Mutating a nanobody against a Paraburkholderia DUF3168 protein

A proline set in a helix, between an aspartate and a leucine, was the most distinctive residue of this site on a DUF3168 domain-containing protein from Paraburkholderia. The binder was a nanobody. All structures and binding effects here came from computation, not experiment.

Target: MANSINAIVRVALDPLVDDRVFPGAAPPNTPTPYIAYQRVGGADSDTLDGISTTRNARMQVAVWSTSCEASTVLMDQAMAALCGDAIKGKPIGEPVDAYEEATKLYGSRLDISIWYST

Starting nanobody: QVQLVESGGGLVQAGGSLRLSCAASGIIFSSYYMAWYRQDPGKQRALVARIINEKYPKYDDSVKGRFTISRDNAKNTVHLQMNSLKPEDTAVYYCNALRLIKAEEYWGQGTQVTVSS

Numbering runs sequentially along each chain, without an antibody scheme. The proline was target P15, and the site also took in nearby loops and a strand ending at target S117. Each variant was built on and compared with the template, meaning the best design so far.

Y33F/Y56F removed hydroxyls from CDR1 Y33, which touched target V11 and A86, and CDR2 Y56, which touched target P15 and L16. The variant had higher predicted affinity and became the template. F33 added target A12 and I87, while F56 added Q77, A80 and A81. These largely nonpolar surfaces may have suited plain rings, though neither mutation could be credited alone.

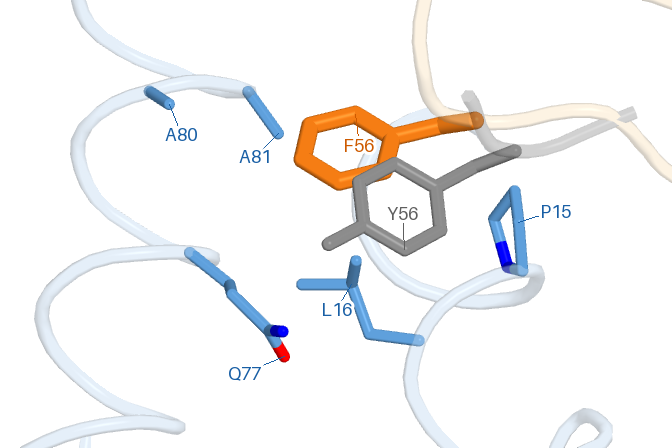
Y56F beside target P15, L16, Q77, A80 and A81, with the old side chain gray, the new one orange and target residues blue. Dashes in these pictures mark polar contacts in a single prediction; the text goes by what most predictions agree on, which may be fewer bonds.

I52Y/F56L changed CDR2 I52, which rested on target A12, along with the new F56. Introduced into the binder, the pair severely compromised predicted affinity. Y52 hydrogen bonded to the target's G84 to A86 backbone, but L56 kept only L16 and A81, and binder S31 lost a hydrogen bond to target K88. The new bonds apparently could not offset those losses.

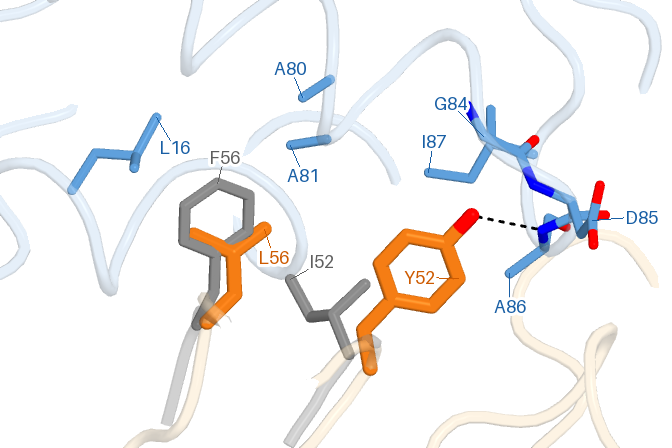
I52Y/F56L with target L16, A80, A81 and G84 to I87.

S30W/F56L paired the same leucine with a replacement for CDR1 S30, a hydrogen-bond partner of target D85. Per the model, this probably lowered affinity sharply. No reliable binding arrangement emerged, so contacts could not show which mutation was responsible.

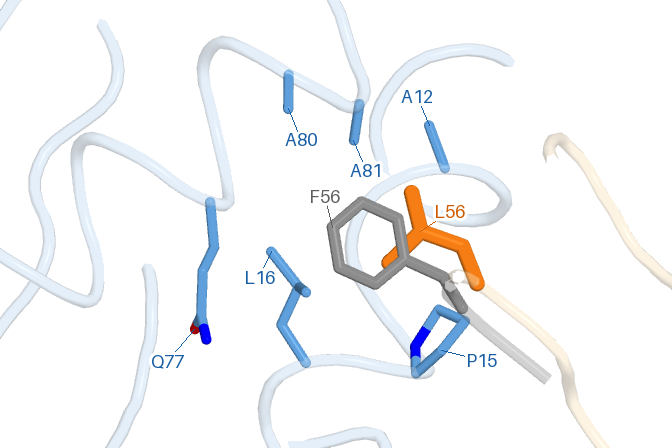
F56L near target P15, L16, Q77, A80 and A81.

F56Y/K58R restored the hydroxyl at 56 and replaced CDR2 K58, which touched target P15 and formed salt bridges with D14 and D19. Predicted affinity was far lower than the template's, and the placement was uncertain. Arginine kept the charge, so its shape, the hydroxyl or both may have mattered.

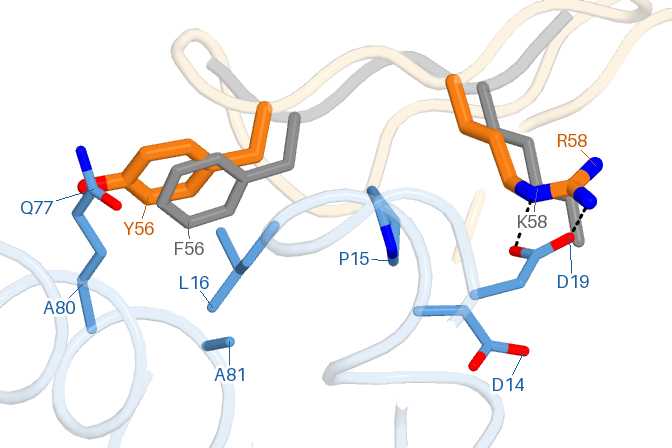
F56Y/K58R with target D14, P15, L16, D19 and Q77.

S30M/L100F altered the serine beside target D85 and CDR3 L100, which lay against target I8 and V11 and hydrogen bonded to N3 through its backbone. Together they left predicted affinity badly compromised, with no dependable complex. Both side chains grew, making crowding a possible cause.

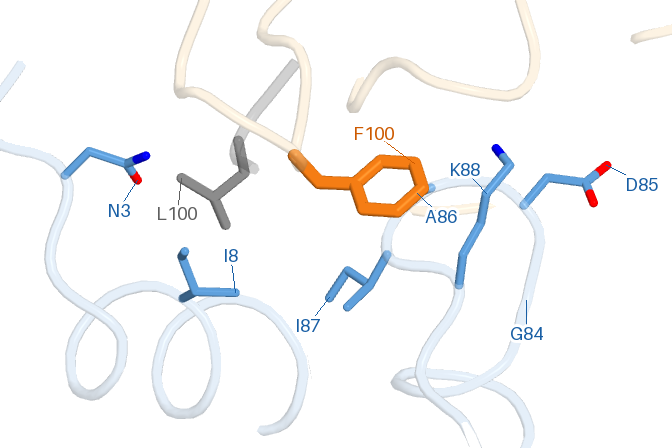
L100F, laid onto the earlier design's pose, near target N3, I8 and G84 to K88.

F33M/L100Q replaced the ring on target V11, A12, A86 and I87 and the leucine on I8 and V11. The model suggested a steep fall in affinity and could not place the nanobody with confidence. A flexible chain and a polar amide may have been poor substitutes on this hydrophobic patch.

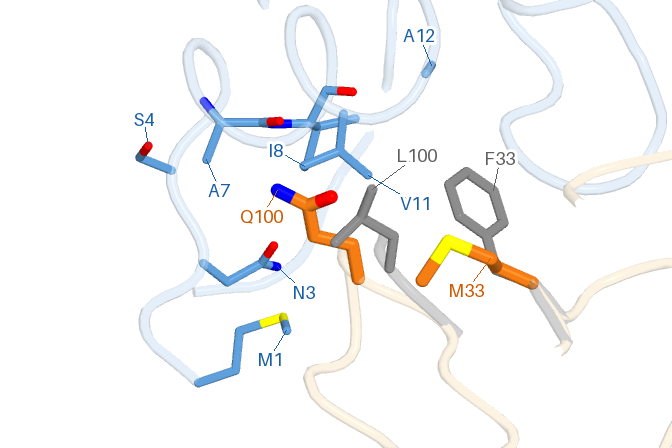
F33M/L100Q, laid onto the earlier design's pose, near target N3, I8, V11 and A12.

N53K/I101F changed CDR2 N53, which only grazed target A80, and CDR3 I101, which packed against target I8, I87 and Y116 and paired backbones with S117. This variant's predicted affinity was much lower, and its orientation was unresolved. I101 had more contact to lose, but the lysine could not be cleared of blame.

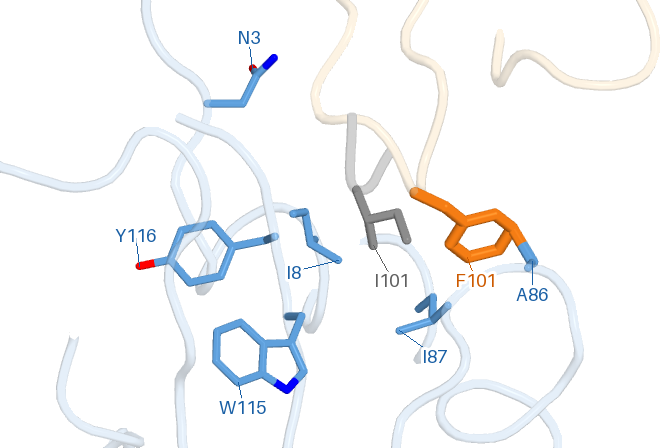
I101F among target N3, I8, A86, I87, W115 and Y116.

F56P by itself removed the ring lying on target P15, L16, Q77, A80 and A81. In the binder it greatly weakened predicted affinity and gave no trustworthy structure. Proline is short and restricts the backbone, so it may have both vacated the patch and distorted CDR2.

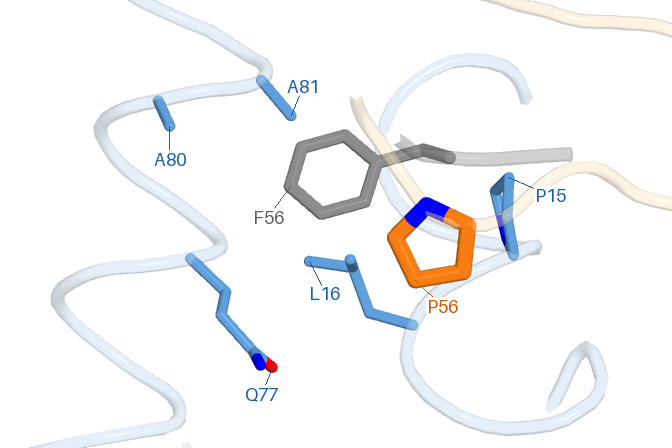
F56P, laid onto the earlier design's pose, by target P15, L16, Q77, A80 and A81.

I101Y changed only the isoleucine contacting target I8, I87, Y116 and S117. According to the model, it probably cut affinity drastically, and again no convincing complex formed. A large ring may not have fitted where the backbone had to approach the target strand.

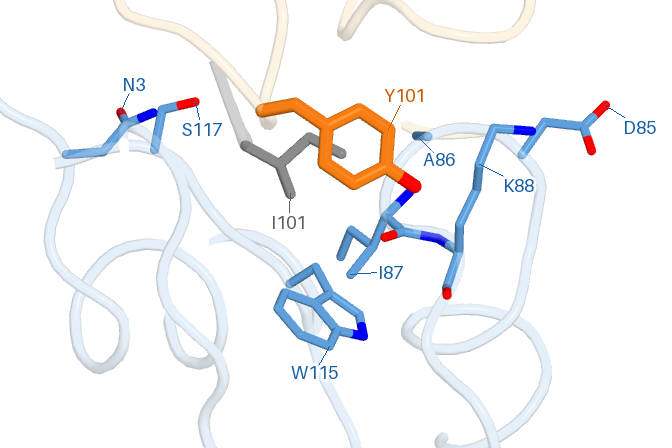
I101Y near target N3, D85 to K88, W115 and S117.

S31D/P57A replaced CDR1 S31, hydrogen bonded to target K88, and CDR2 P57, which merely brushed target P15. Predicted affinity was higher, and this became the template. D31 formed a salt bridge with K88, A57 remained marginal, and binder F56 lost target A80 and A81. The charge pair was a plausible explanation, although removing the proline could also have helped.

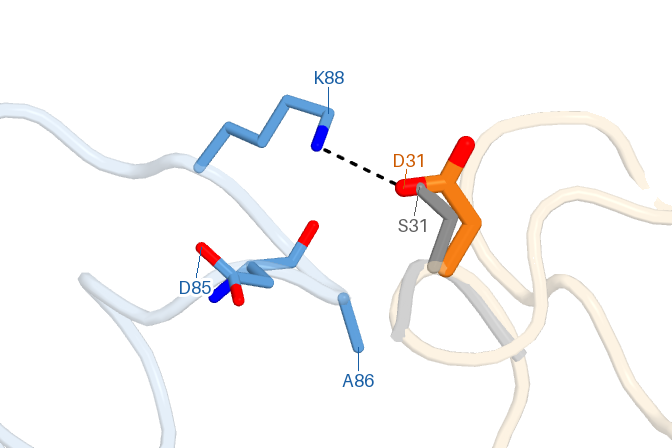
S31D with target D85, A86 and K88.

F56Y/A103L changed F56, now on target L16 and Q77, and CDR3 A103, on target N3. Introducing them compromised predicted affinity, and the template stayed. Both new residues kept the same partners, so the contacts did not explain the drop.

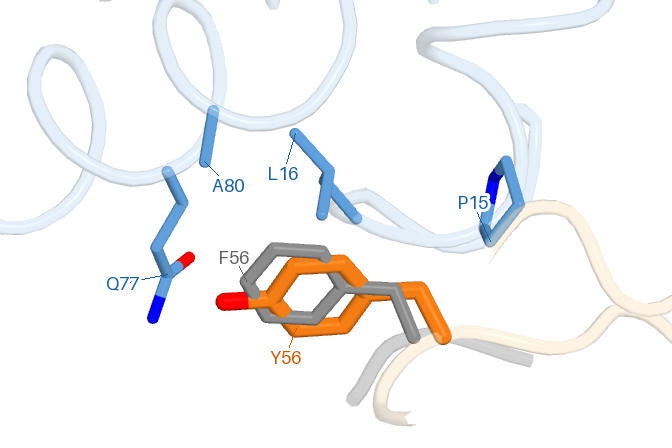
F56Y beside target P15, L16, Q77 and A80.

F56M/I101V replaced that same ring and shortened I101, then against target I87 and Y116. Per the model, affinity probably changed little, so neither mutation was kept. M56 held target L16 and Q77 and added A81, while V101 retained its partners, including the S117 backbone, and added I8. Valine branches at the beta carbon like isoleucine, which may have preserved the fit.

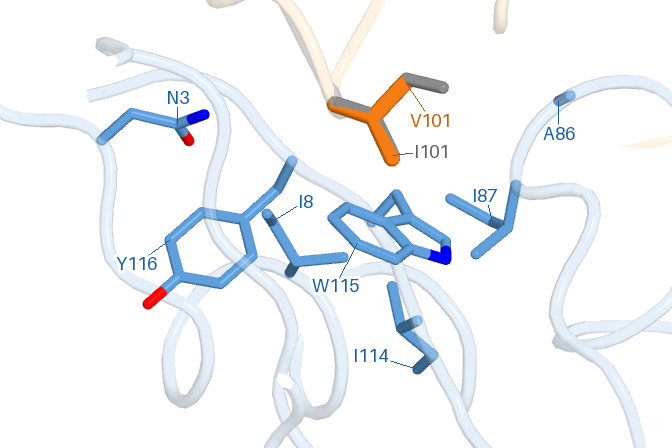
I101V among target N3, I8, A86, I87 and I114 to Y116.

L100I moved the branch point of the leucine touching target I8, V11 and I87. The variant showed higher predicted affinity and became the template. I100 gave up V11 but kept I8, I87 and the backbone bond to N3. Binder R50 now reached target V11, and binder I52 gained A12, suggesting that the new shape let neighboring residues settle closer.

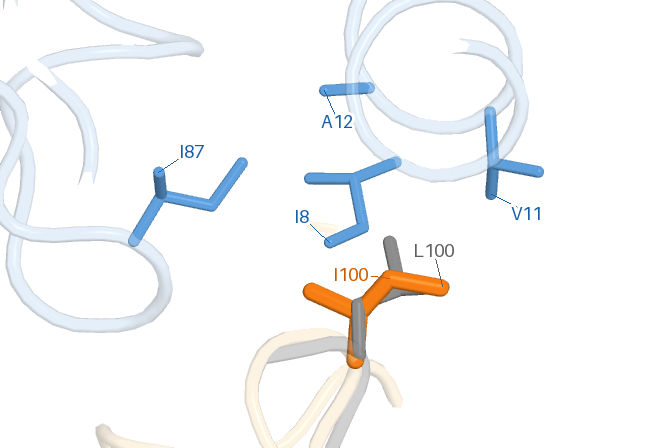
L100I against target I8, V11, A12 and I87.

A103N put an amide in place of the alanine on target N3. With it, predicted affinity was essentially conserved, and the template was retained. N103 hydrogen bonded to the target's M1 backbone, while binder D61 came near the like-charged target D18. A bond to a chain end may have been worth little, or been offset by repulsion.

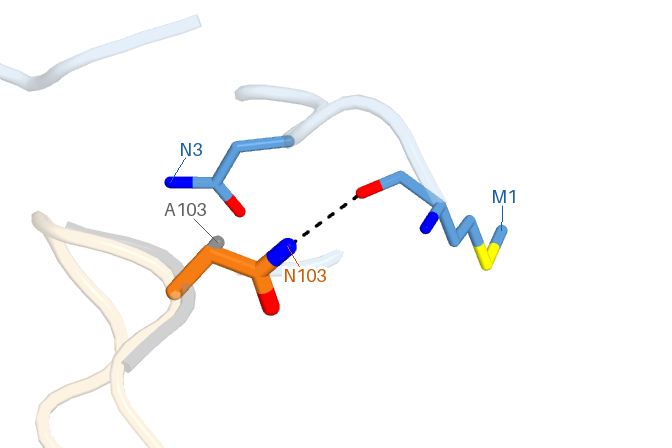
A103N with target M1 and N3.

F33Y/I101L changed F33, on target V11, A12, A86 and I87, and I101, on target I87 and Y116. The model indicated that this probably reduced affinity greatly. L101 kept the S117 pairing and added target I8 and A86, but Y33 lost I87, binder R50 lost V11 and binder I52 lost A81. The hydroxyl, the loss of beta branching or both may have unsettled the packing.

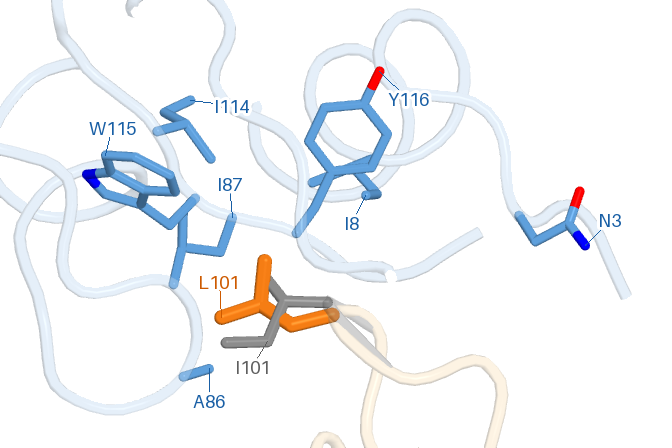
I101L among target N3, I8, A86, I87 and I114 to Y116.

F56I/K102E replaced the ring on target L16 and Q77 and reversed the charge of CDR3 K102, hydrogen bonded to target S117. Predicted affinity was similar to the template's, and the pair was not adopted. I56 covered target P15, L16 and A81, and E102 still bonded to S117, suggesting some latitude at both positions. Elsewhere, binder I52 lost target A12 and binder D61 approached target D18.

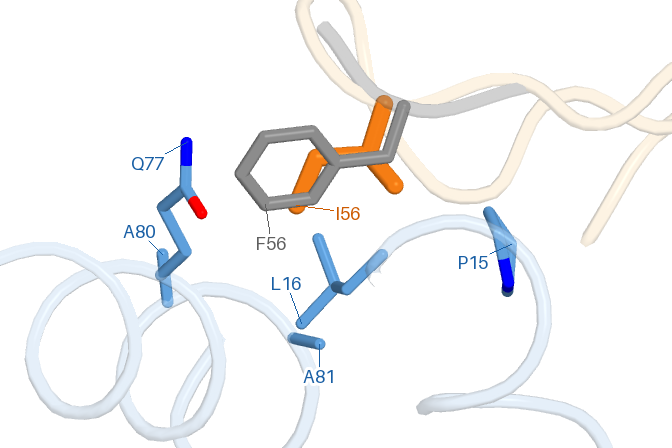
F56I beside target P15, L16, Q77, A80 and A81.

N53Y/F56Q changed N53, at the fringe of target A80 and A81, and F56, on target L16 and Q77. Introduced together, they compromised predicted affinity. Y53 packed against A80, but Q56 held only L16, and binder I52 lost target A12 and A81. A polar residue at 56 may have covered this patch poorly, though the tyrosine could have contributed.

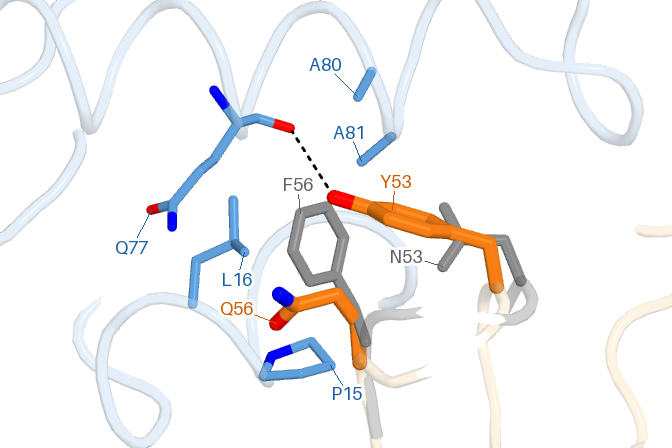
N53Y/F56Q with target P15, L16, Q77, A80 and A81.

The best design overall was S31D/Y33F/Y56F/P57A/L100I, with a confidently modelled interface and far better predicted binding than the starting nanobody.

Final nanobody: QVQLVESGGGLVQAGGSLRLSCAASGIIFSDYFMAWYRQDPGKQRALVARIINEKFAKYDDSVKGRFTISRDNAKNTVHLQMNSLKPEDTAVYYCNALRIIKAEEYWGQGTQVTVSS

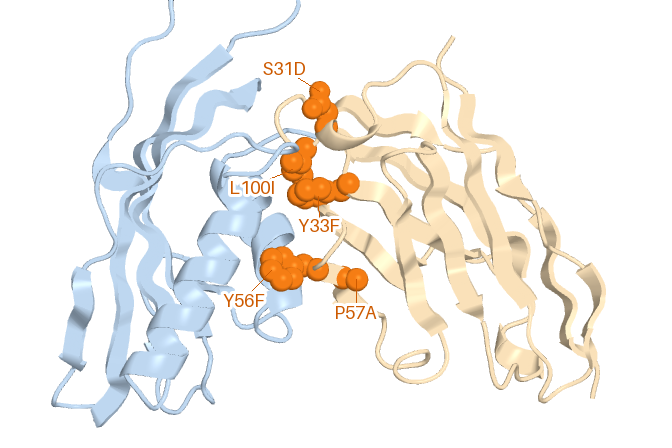
The final complex, with the target pale blue, the binder pale orange and side chains that differ from the start as orange spheres.

For this target, the predictions favored closely fitted hydrophobic side chains. Binder F33, I100 and I101 covered the patch formed by target I8, V11, A12, A86, I87 and Y116, while the CDR3 backbone bonded to N3 and S117. Isoleucine outdid leucine at 100, and 101 appeared to need a compact, beta-branched residue. Binder I52 and F56 covered the helical surface around target P15, L16, Q77 and A81, with methionine or isoleucine tolerated at 56 in the pairs tried.

Around that core, the favored design had complementary charges: binder D31 facing target K88, K58 facing D14 and D19, and framework K64 facing D18. It also kept a small serine at 30, beside target D85. The predictions argued most directly against proline at 56 and tyrosine at 101. With less certainty, because the mutations came in pairs, they disfavored bulk at 30, 52 and 100, leucine or phenylalanine at 101, leucine at 56, arginine at 58, and polar groups at 33, 56 and 100.